The target is a MarR-type protein, from a family of helix-turn-helix transcription regulators.

Target sequence: MTFDKTTSAGYLVNHMARLFAGALRDSVAELGLTPGTFPAMLELWAQDGLTQADLTRRLDIEQATMARTLARMQRDGLILRRPDPDDARRSLIYLTEHGRALHGPATDRAQQVNRRALAQLSPEERRAFINTAQRVIDALRPS

The binder is a nanobody, numbered sequentially along its chain.

Starting sequence: DVQLVESGGGLVQPGGSLRLSCAASESPVGKYTNAWYRQGPGEQRELVAVIVTTGYTLYADSVKGRFTISRDNAKNMVYLLMSNLRPEDTAVYYCNRNEDSPWGQGTQVTVSS

In silico complex, binder last:
Amino acid sequence: MTFDKTTSAGYLVNHMARLFAGALRDSVAELGLTPGTFPAMLELWAQDGLTQADLTRRLDIEQATMARTLARMQRDGLILRRPDPDDARRSLIYLTEHGRALHGPATDRAQQVNRRALAQLSPEERRAFINTAQRVIDALRPS
Amino acid sequence: DVQLVESGGGLVQPGGSLRLSCAASESPVGKYTNAWYRQGPGEQRELVAVIVTTGYTLYADSVKGRFTISRDNAKNMVYLLMSNLRPEDTAVYYCNRNEDSPWGQGTQVTVSS
Repeated sequence: MTFDKTTSAGYLVNHMARLFAGALRDSVAELGLTPGTFPAMLELWAQDGLTQADLTRRLDIEQATMARTLARMQRDGLILRRPDPDDARRSLIYLTEHGRALHGPATDRAQQVNRRALAQLSPEERRAFINTAQRVIDALRPS
Repeated sequence: DVQLVESGGGLVQPGGSLRLSCAASESPVGKYTNAWYRQGPGEQRELVAVIVTTGYTLYADSVKGRFTISRDNAKNMVYLLMSNLRPEDTAVYYCNRNEDSPWGQGTQVTVSS
């Protein structure tokens, strides 16, 4: 069977992912955020006090990559670490006031990227795209 | 560890202006996010203004339009220009980079008629 990239879901999705990442990078760079730090910030804006393991599991990225990302976020003044009162071997990750203040500007910019990317889709097509993407993500996650 | 030293505080009447300075001893101010915080009598320390490495600025709602954060890379300084000061702005002002670094002694700003 000949591989045809024009109908390959994996090839198309990876290409789309690179284009989304570039657009996001351009949109949030001024805020001091990157496509690498933005997903972790999204999780923390929704729920503070997560561990590195919590974030790694939620974001489906390697633990070493998450560790480097968190170190950069801490150096950039976006997060703080506090000892876990229930387990002294780990730390809870909290947003700084600066990190919290970026929620509005950052999500506004990300929403603008999404609006541009999906502008040619009808409301029905947009809903179907999101639902289908989520089902594919769920199918690829380890059990 | 970086040492940041605040200065420029004082007594001022309502409606007045002051410029606070934050001197960094060694590390370039342009390489880091820098921020001003304040702590009023009996209050928790709160974020006032931020300048990101890119030059992007953020302000607390209570000071937006009245305060301006800036930096001078050549002098290795961060500034807070405070205009139209109010009694509620009375506080000790601190500069810091990540809330994790040691806090300096701060500089007192008192706004009183």

The site on the target spans a helix end and loop at A29–G32, the stretch R72–R82 running from helix into strand, and T96 with the helix that follows. All structures and binding outcomes here are computational predictions, with none measured. Each step alters the parent, the best design so far.

## Step 1

Problem: Binder V52, in CDR2, only grazes target E30, L31, G32 and H98. What does V52I do?

Solution: The rank is essentially unchanged, so the parent stays. Isoleucine rests against target L31 and H98, but its extra carbon brings no clear predicted benefit.

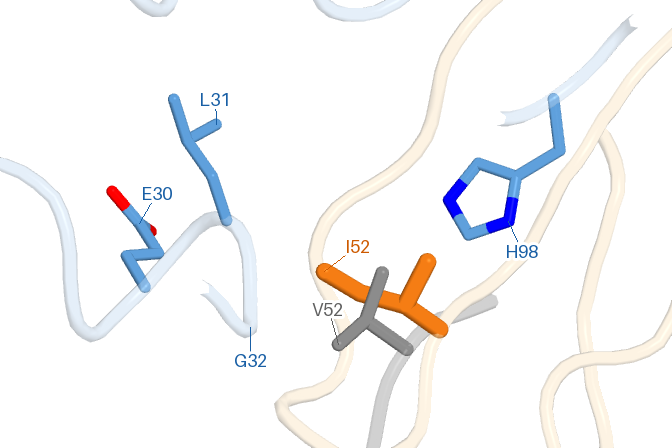
V52I near target E30, L31, G32 and H98, with the old side chain gray, the new one orange and target residues blue. These views use one predicted model apiece and draw its polar contacts as dashes; the description keeps to bonds found in a majority of the models.

## Step 2

Problem: Binder Y56 lies against target E30 and L31. In CDR3, E99 touches target L80 and T96 and hydrogen-bonds to the backbone of E97, while D100 touches L80 and hydrogen-bonds to Q74. How does Y56K/E99H/D100F fare?

Solution: It ranks far lower and is dropped. No reliable binding arrangement emerges, and the three substitutions cannot be judged separately.

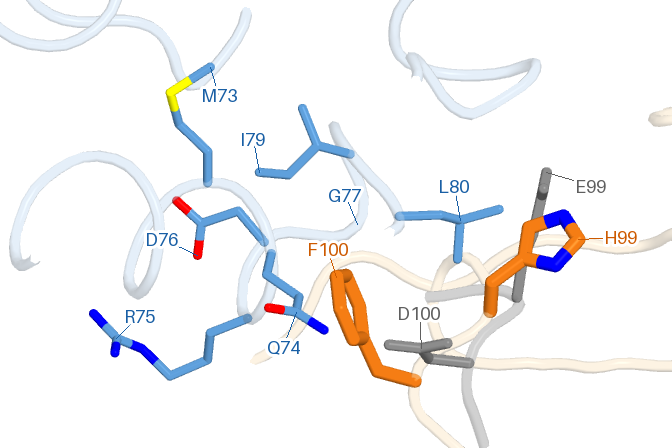
E99H/D100F, overlaid on the parent's pose, near target Q74, I79 and L80.

## Step 3

Problem: Can Y56R replace the binder ring that covers target E30 and L31?

Solution: No, it is predicted to destabilize the complex greatly, leaving the binder's placement uncertain. Arginine could in principle pair with E30, but probably covers L31 less well than a flat ring.

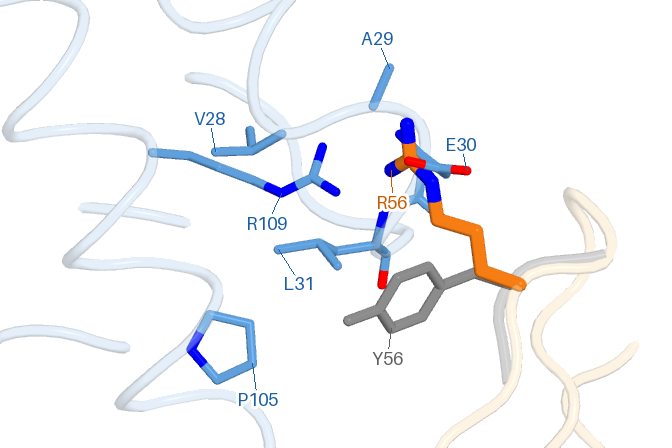
Y56R, overlaid on the parent's pose, near target E30, L31 and R109.

## Step 4

Problem: Binder N98, in CDR3, brushes target Q74, G77 and T96. What follows from N98W?

Solution: The design ranks far lower, with no dependable pose, and is discarded. Tryptophan may be too bulky for this spot.

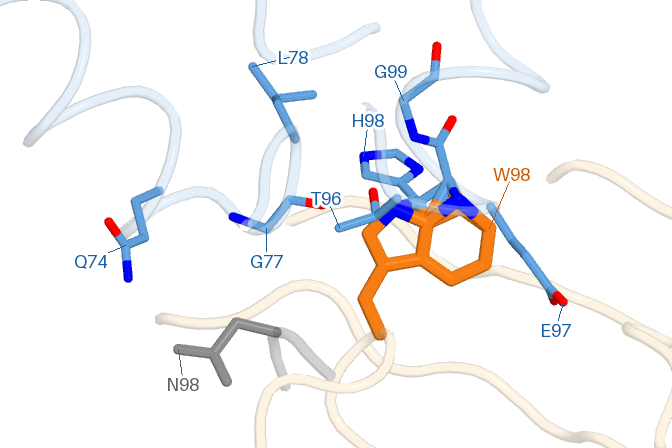
N98W near target Q74, G77 and T96.

## Step 5

Problem: Binder Y56 sits on target E30 and L31. How does the aliphatic side chain of Y56L compare?

Solution: It ranks far below the parent, and its docking is uncertain. Hydrophobicity alone seems insufficient, suggesting that the ring's shape and reach matter.

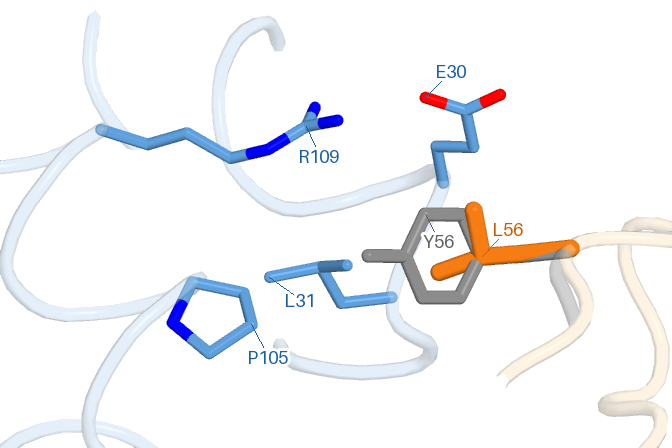
Y56L, overlaid on the parent's pose, near target E30 and L31.

## Step 6

Problem: Binder T53, in CDR2, has no consistent partner, and N98 only skims target Q74, G77 and T96. What does T53W/N98H do?

Solution: The pair is predicted to stabilize the complex and becomes the parent. W53 settles against target G32 and D76, binder H98 hydrogen-bonds to the backbone of R75, and binder D100 gains a salt bridge with R82. Added surface and polar pairing probably help, though neither substitution is tried alone.

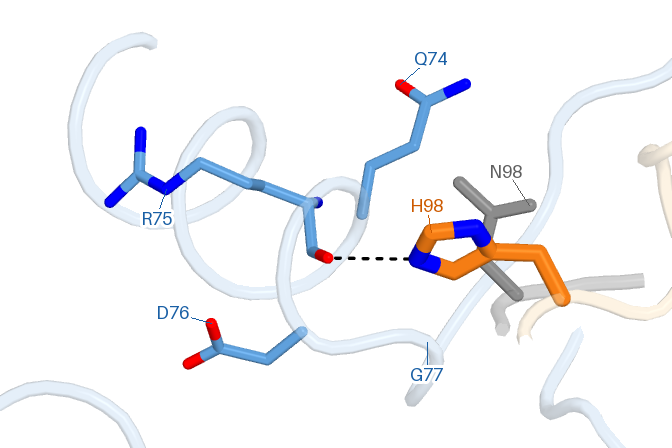
N98H near target Q74, R75, D76 and G77.

## Step 7

Problem: Binder K31, in CDR1, makes no lasting contact. Does K31S matter?

Solution: The rank holds about level, and the parent stays. Serine only brushes target R75, consistent with a peripheral position.

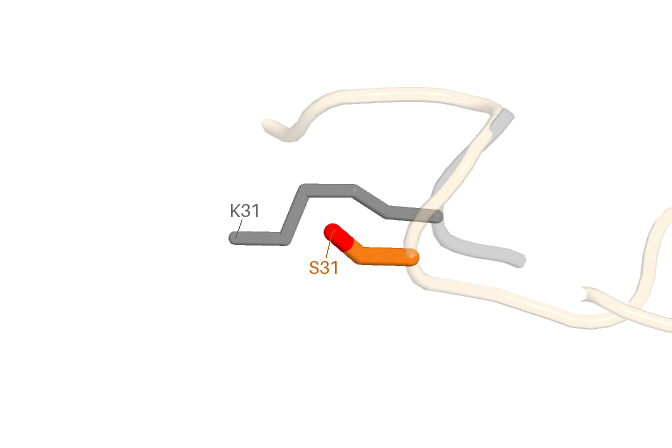
K31S, with no target residue close enough to draw.

## Step 8

Problem: Binder T54, in CDR2, touches target E30 and hydrogen-bonds to its backbone. What is the effect of T54S?

Solution: It ranks lower and is set aside. Serine keeps both interactions, so the contacts do not explain the drop. Threonine's methyl group may steady the loop.

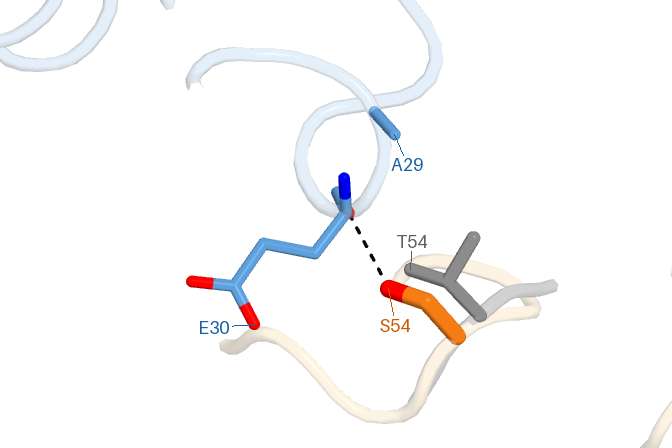
T54S beside target A29 and E30.

## Step 9

Problem: Binder T54 hydrogen-bonds to target E30, Y56 covers E30 and L31, and L58 meets L102. How does T54H/Y56W/L58N fare?

Solution: This variant is predicted to destabilize the complex severely and is not kept. It finds no convincing pose, and any of the three CDR2 changes could be responsible.

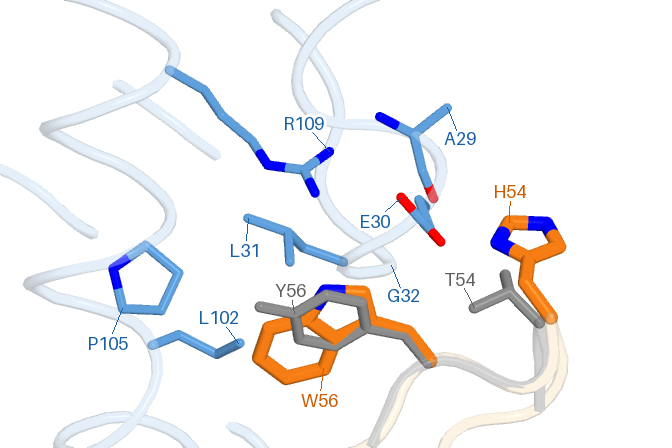
T54H/Y56W, overlaid on the parent's pose, near target E30, L31 and L102.

## Step 10

Problem: Binder V50 touches target H98, E99 contacts T96 and hydrogen-bonds to the backbone of E97, and D100 pairs with R82. What does V50P/E99I/D100W do?

Solution: It ranks far lower, so the parent stands. P50 still meets target H98, I99 contacts L80 and T96, and W100 lies against Q74 and L80. The nonpolar contacts may not repay the lost salt bridge and hydrogen bond, and proline may also strain its strand.

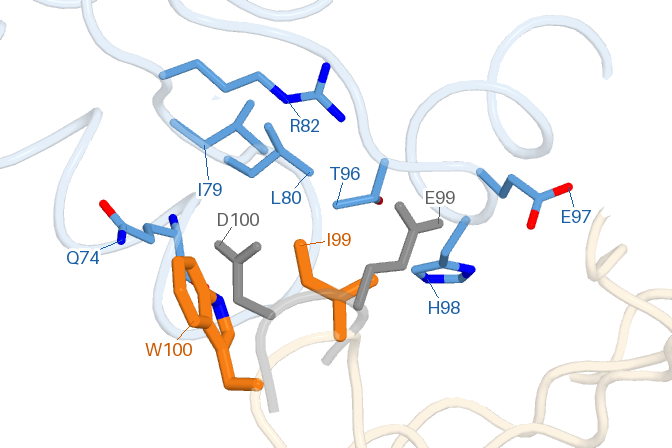
E99I/D100W near target Q74, L80, R82, T96 and E97.

## Step 11

Problem: Binder K31 has no steady partner, and V52 grazes target E30–G32 and H98. E99 touches target T96 and hydrogen-bonds to the backbone of the like-charged E97. What comes of K31S/V52I/E99P?

Solution: The design ranks higher and becomes the parent. S31 stays free, I52 meets target L31, and P99 rests on T96. Proline gives up the hydrogen bond but removes the charge repulsion and may stiffen CDR3. The other two substitutions were neutral earlier, which points toward E99P without isolating it.

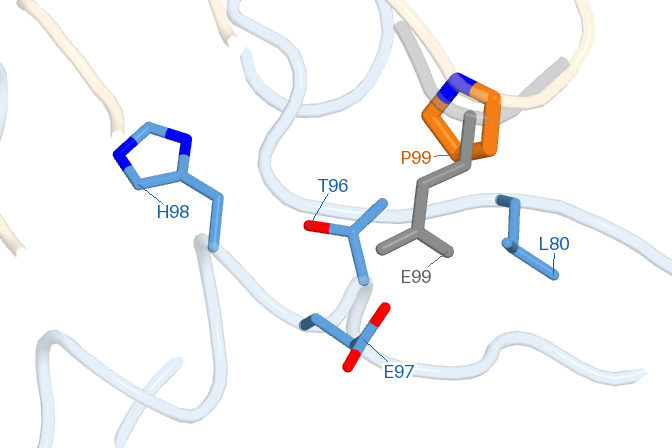
E99P near target L80, T96 and E97.

## Step 12

Problem: Binder I52 touches target L31, W53 lies on G32 and D76, and Y56 covers E30 and L31. How does I52D/W53T/Y56F compare?

Solution: It ranks far lower, lacks a trustworthy pose and is dropped. Placing a charge beside L31 and removing the tryptophan surface are plausible causes, but their effects cannot be separated from that of Y56F.

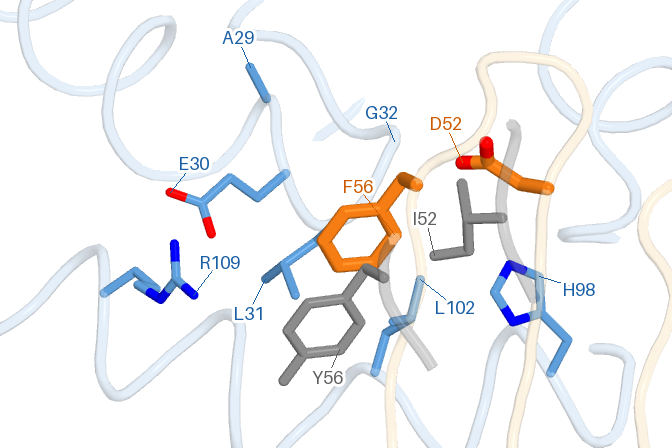
I52D/Y56F near target E30, L31 and H98.

## Step 13

Problem: Binder L58 leans on target L102. What happens with L58R?

Solution: A large destabilization is predicted, with no settled placement, so leucine stays. A long, charged side chain probably suits this nonpolar patch poorly.

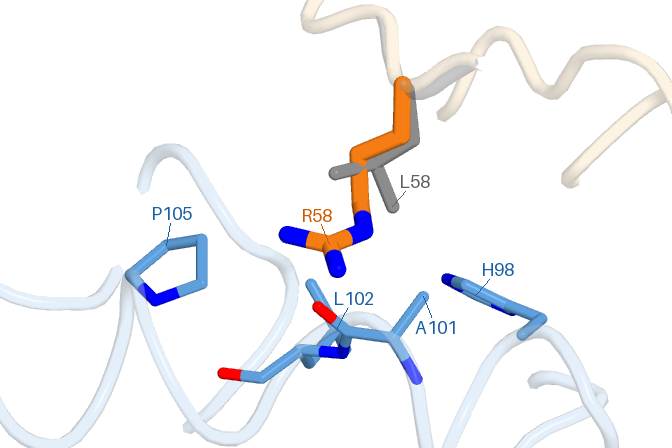
L58R, overlaid on the parent's pose, near target A101, L102 and P105.

## Step 14

Problem: Binder Y32, in CDR1, has no regular contact with the target. What does Y32W do?

Solution: It is predicted to stabilize the complex and is carried forward. Tryptophan reaches target R75, where its broader ring may offer a cation–π interaction or cover the arginine's aliphatic stem.

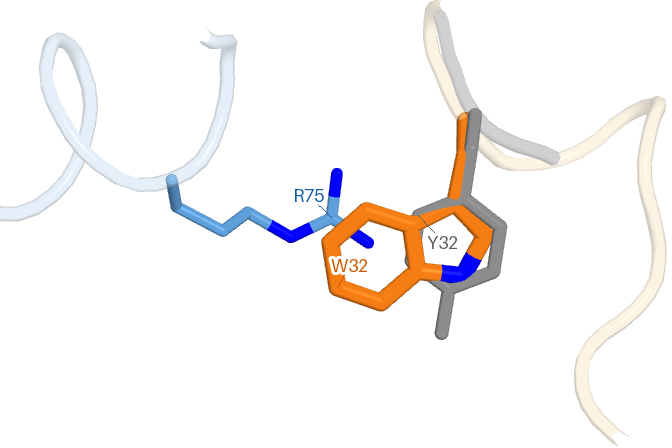
Y32W beside target R75.

## Step 15

Problem: Binder T54 hydrogen-bonds to the backbone of the acidic target residue E30. How does T54K fare?

Solution: It ranks far lower and is discarded. Lysine still touches E30 but loses the hydrogen bond. Together with step 8, this suggests that a short, branched side chain with a hydroxyl matters more than opposite charge.

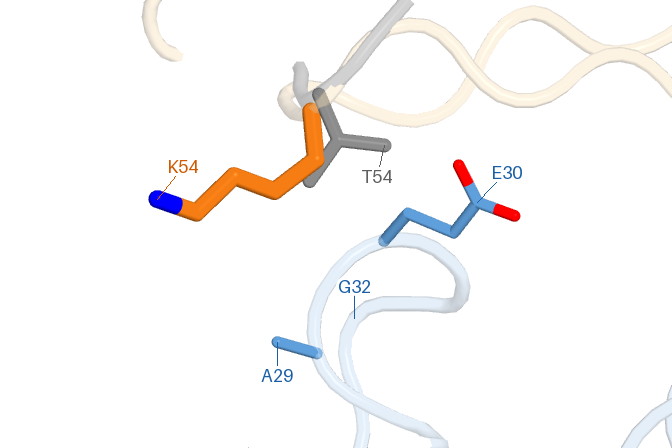
T54K near target A29, E30 and G32.

## Step 16

Problem: Binder S31 brushes target R75, V50 meets target H98, and Y56 covers E30 and L31. What is the result of S31I/V50P/Y56F?

Solution: The variant ranks lower, and the parent remains. All three positions keep their partners, so the contacts offer no explanation. The missing tyrosine hydroxyl or a proline-strained strand could contribute.

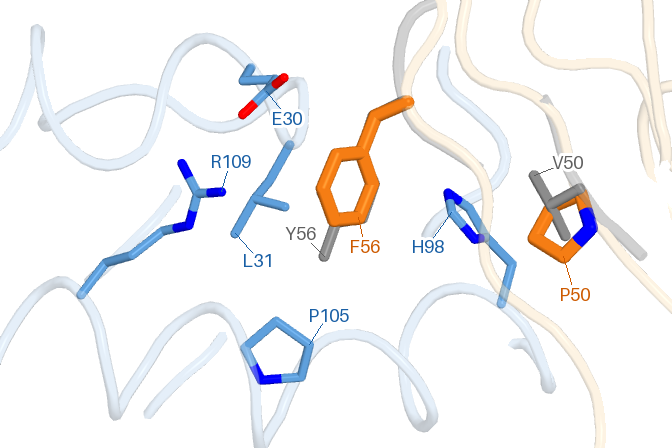
V50P/Y56F near target E30, L31 and H98.

## The final design

The best design comes from step 14. It carries K31S/Y32W/V52I/T53W/N98H/E99P, ranks far above the start and has a confidently predicted interface.

Final sequence: DVQLVESGGGLVQPGGSLRLSCAASESPVGSWTNAWYRQGPGEQRELVAVIIWTGYTLYADSVKGRFTISRDNAKNMVYLLMSNLRPEDTAVYYCNRHPDSPWGQGTQVTVSS

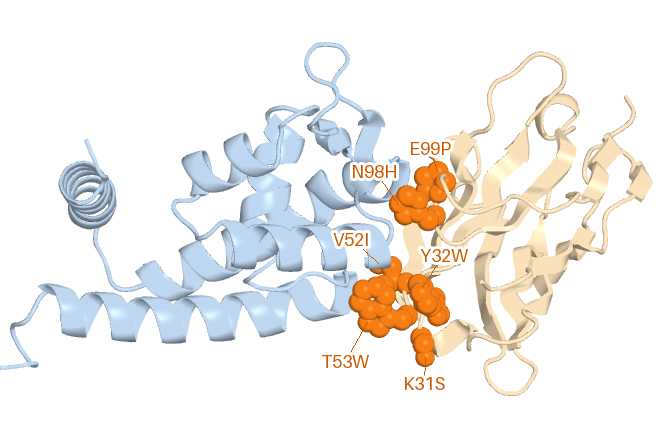
The whole final complex, with the target pale blue, the binder pale orange and side chains that differ from the start as orange spheres.

## What this target wants

In CDR2, the predictions favor T54 bonding to the backbone of target E30, the Y56 ring over E30 and L31, and nonpolar L58 against L102. Binder T33, L47, V50 and I52 surround target H98, and L47 also makes a backbone hydrogen bond to E97. Tryptophan is favored at binder position 32, against target R75. The best design has another at 53, against G32 and D76, though that one arrives alongside N98H.

In CDR3, the favored combination is histidine at 98, proline at 99 against target T96, and aspartate at 100 paired with R82. In the final model, binder H98 lies against target Q74, G77 and L80 and hydrogen-bonds to the backbone of I79.

The predictions argue against arginine or leucine at binder position 56, arginine at 58, serine or lysine at 54, and tryptophan at 98. Swapping lysine for serine at 31, or valine for isoleucine at 52, makes little predicted difference alone.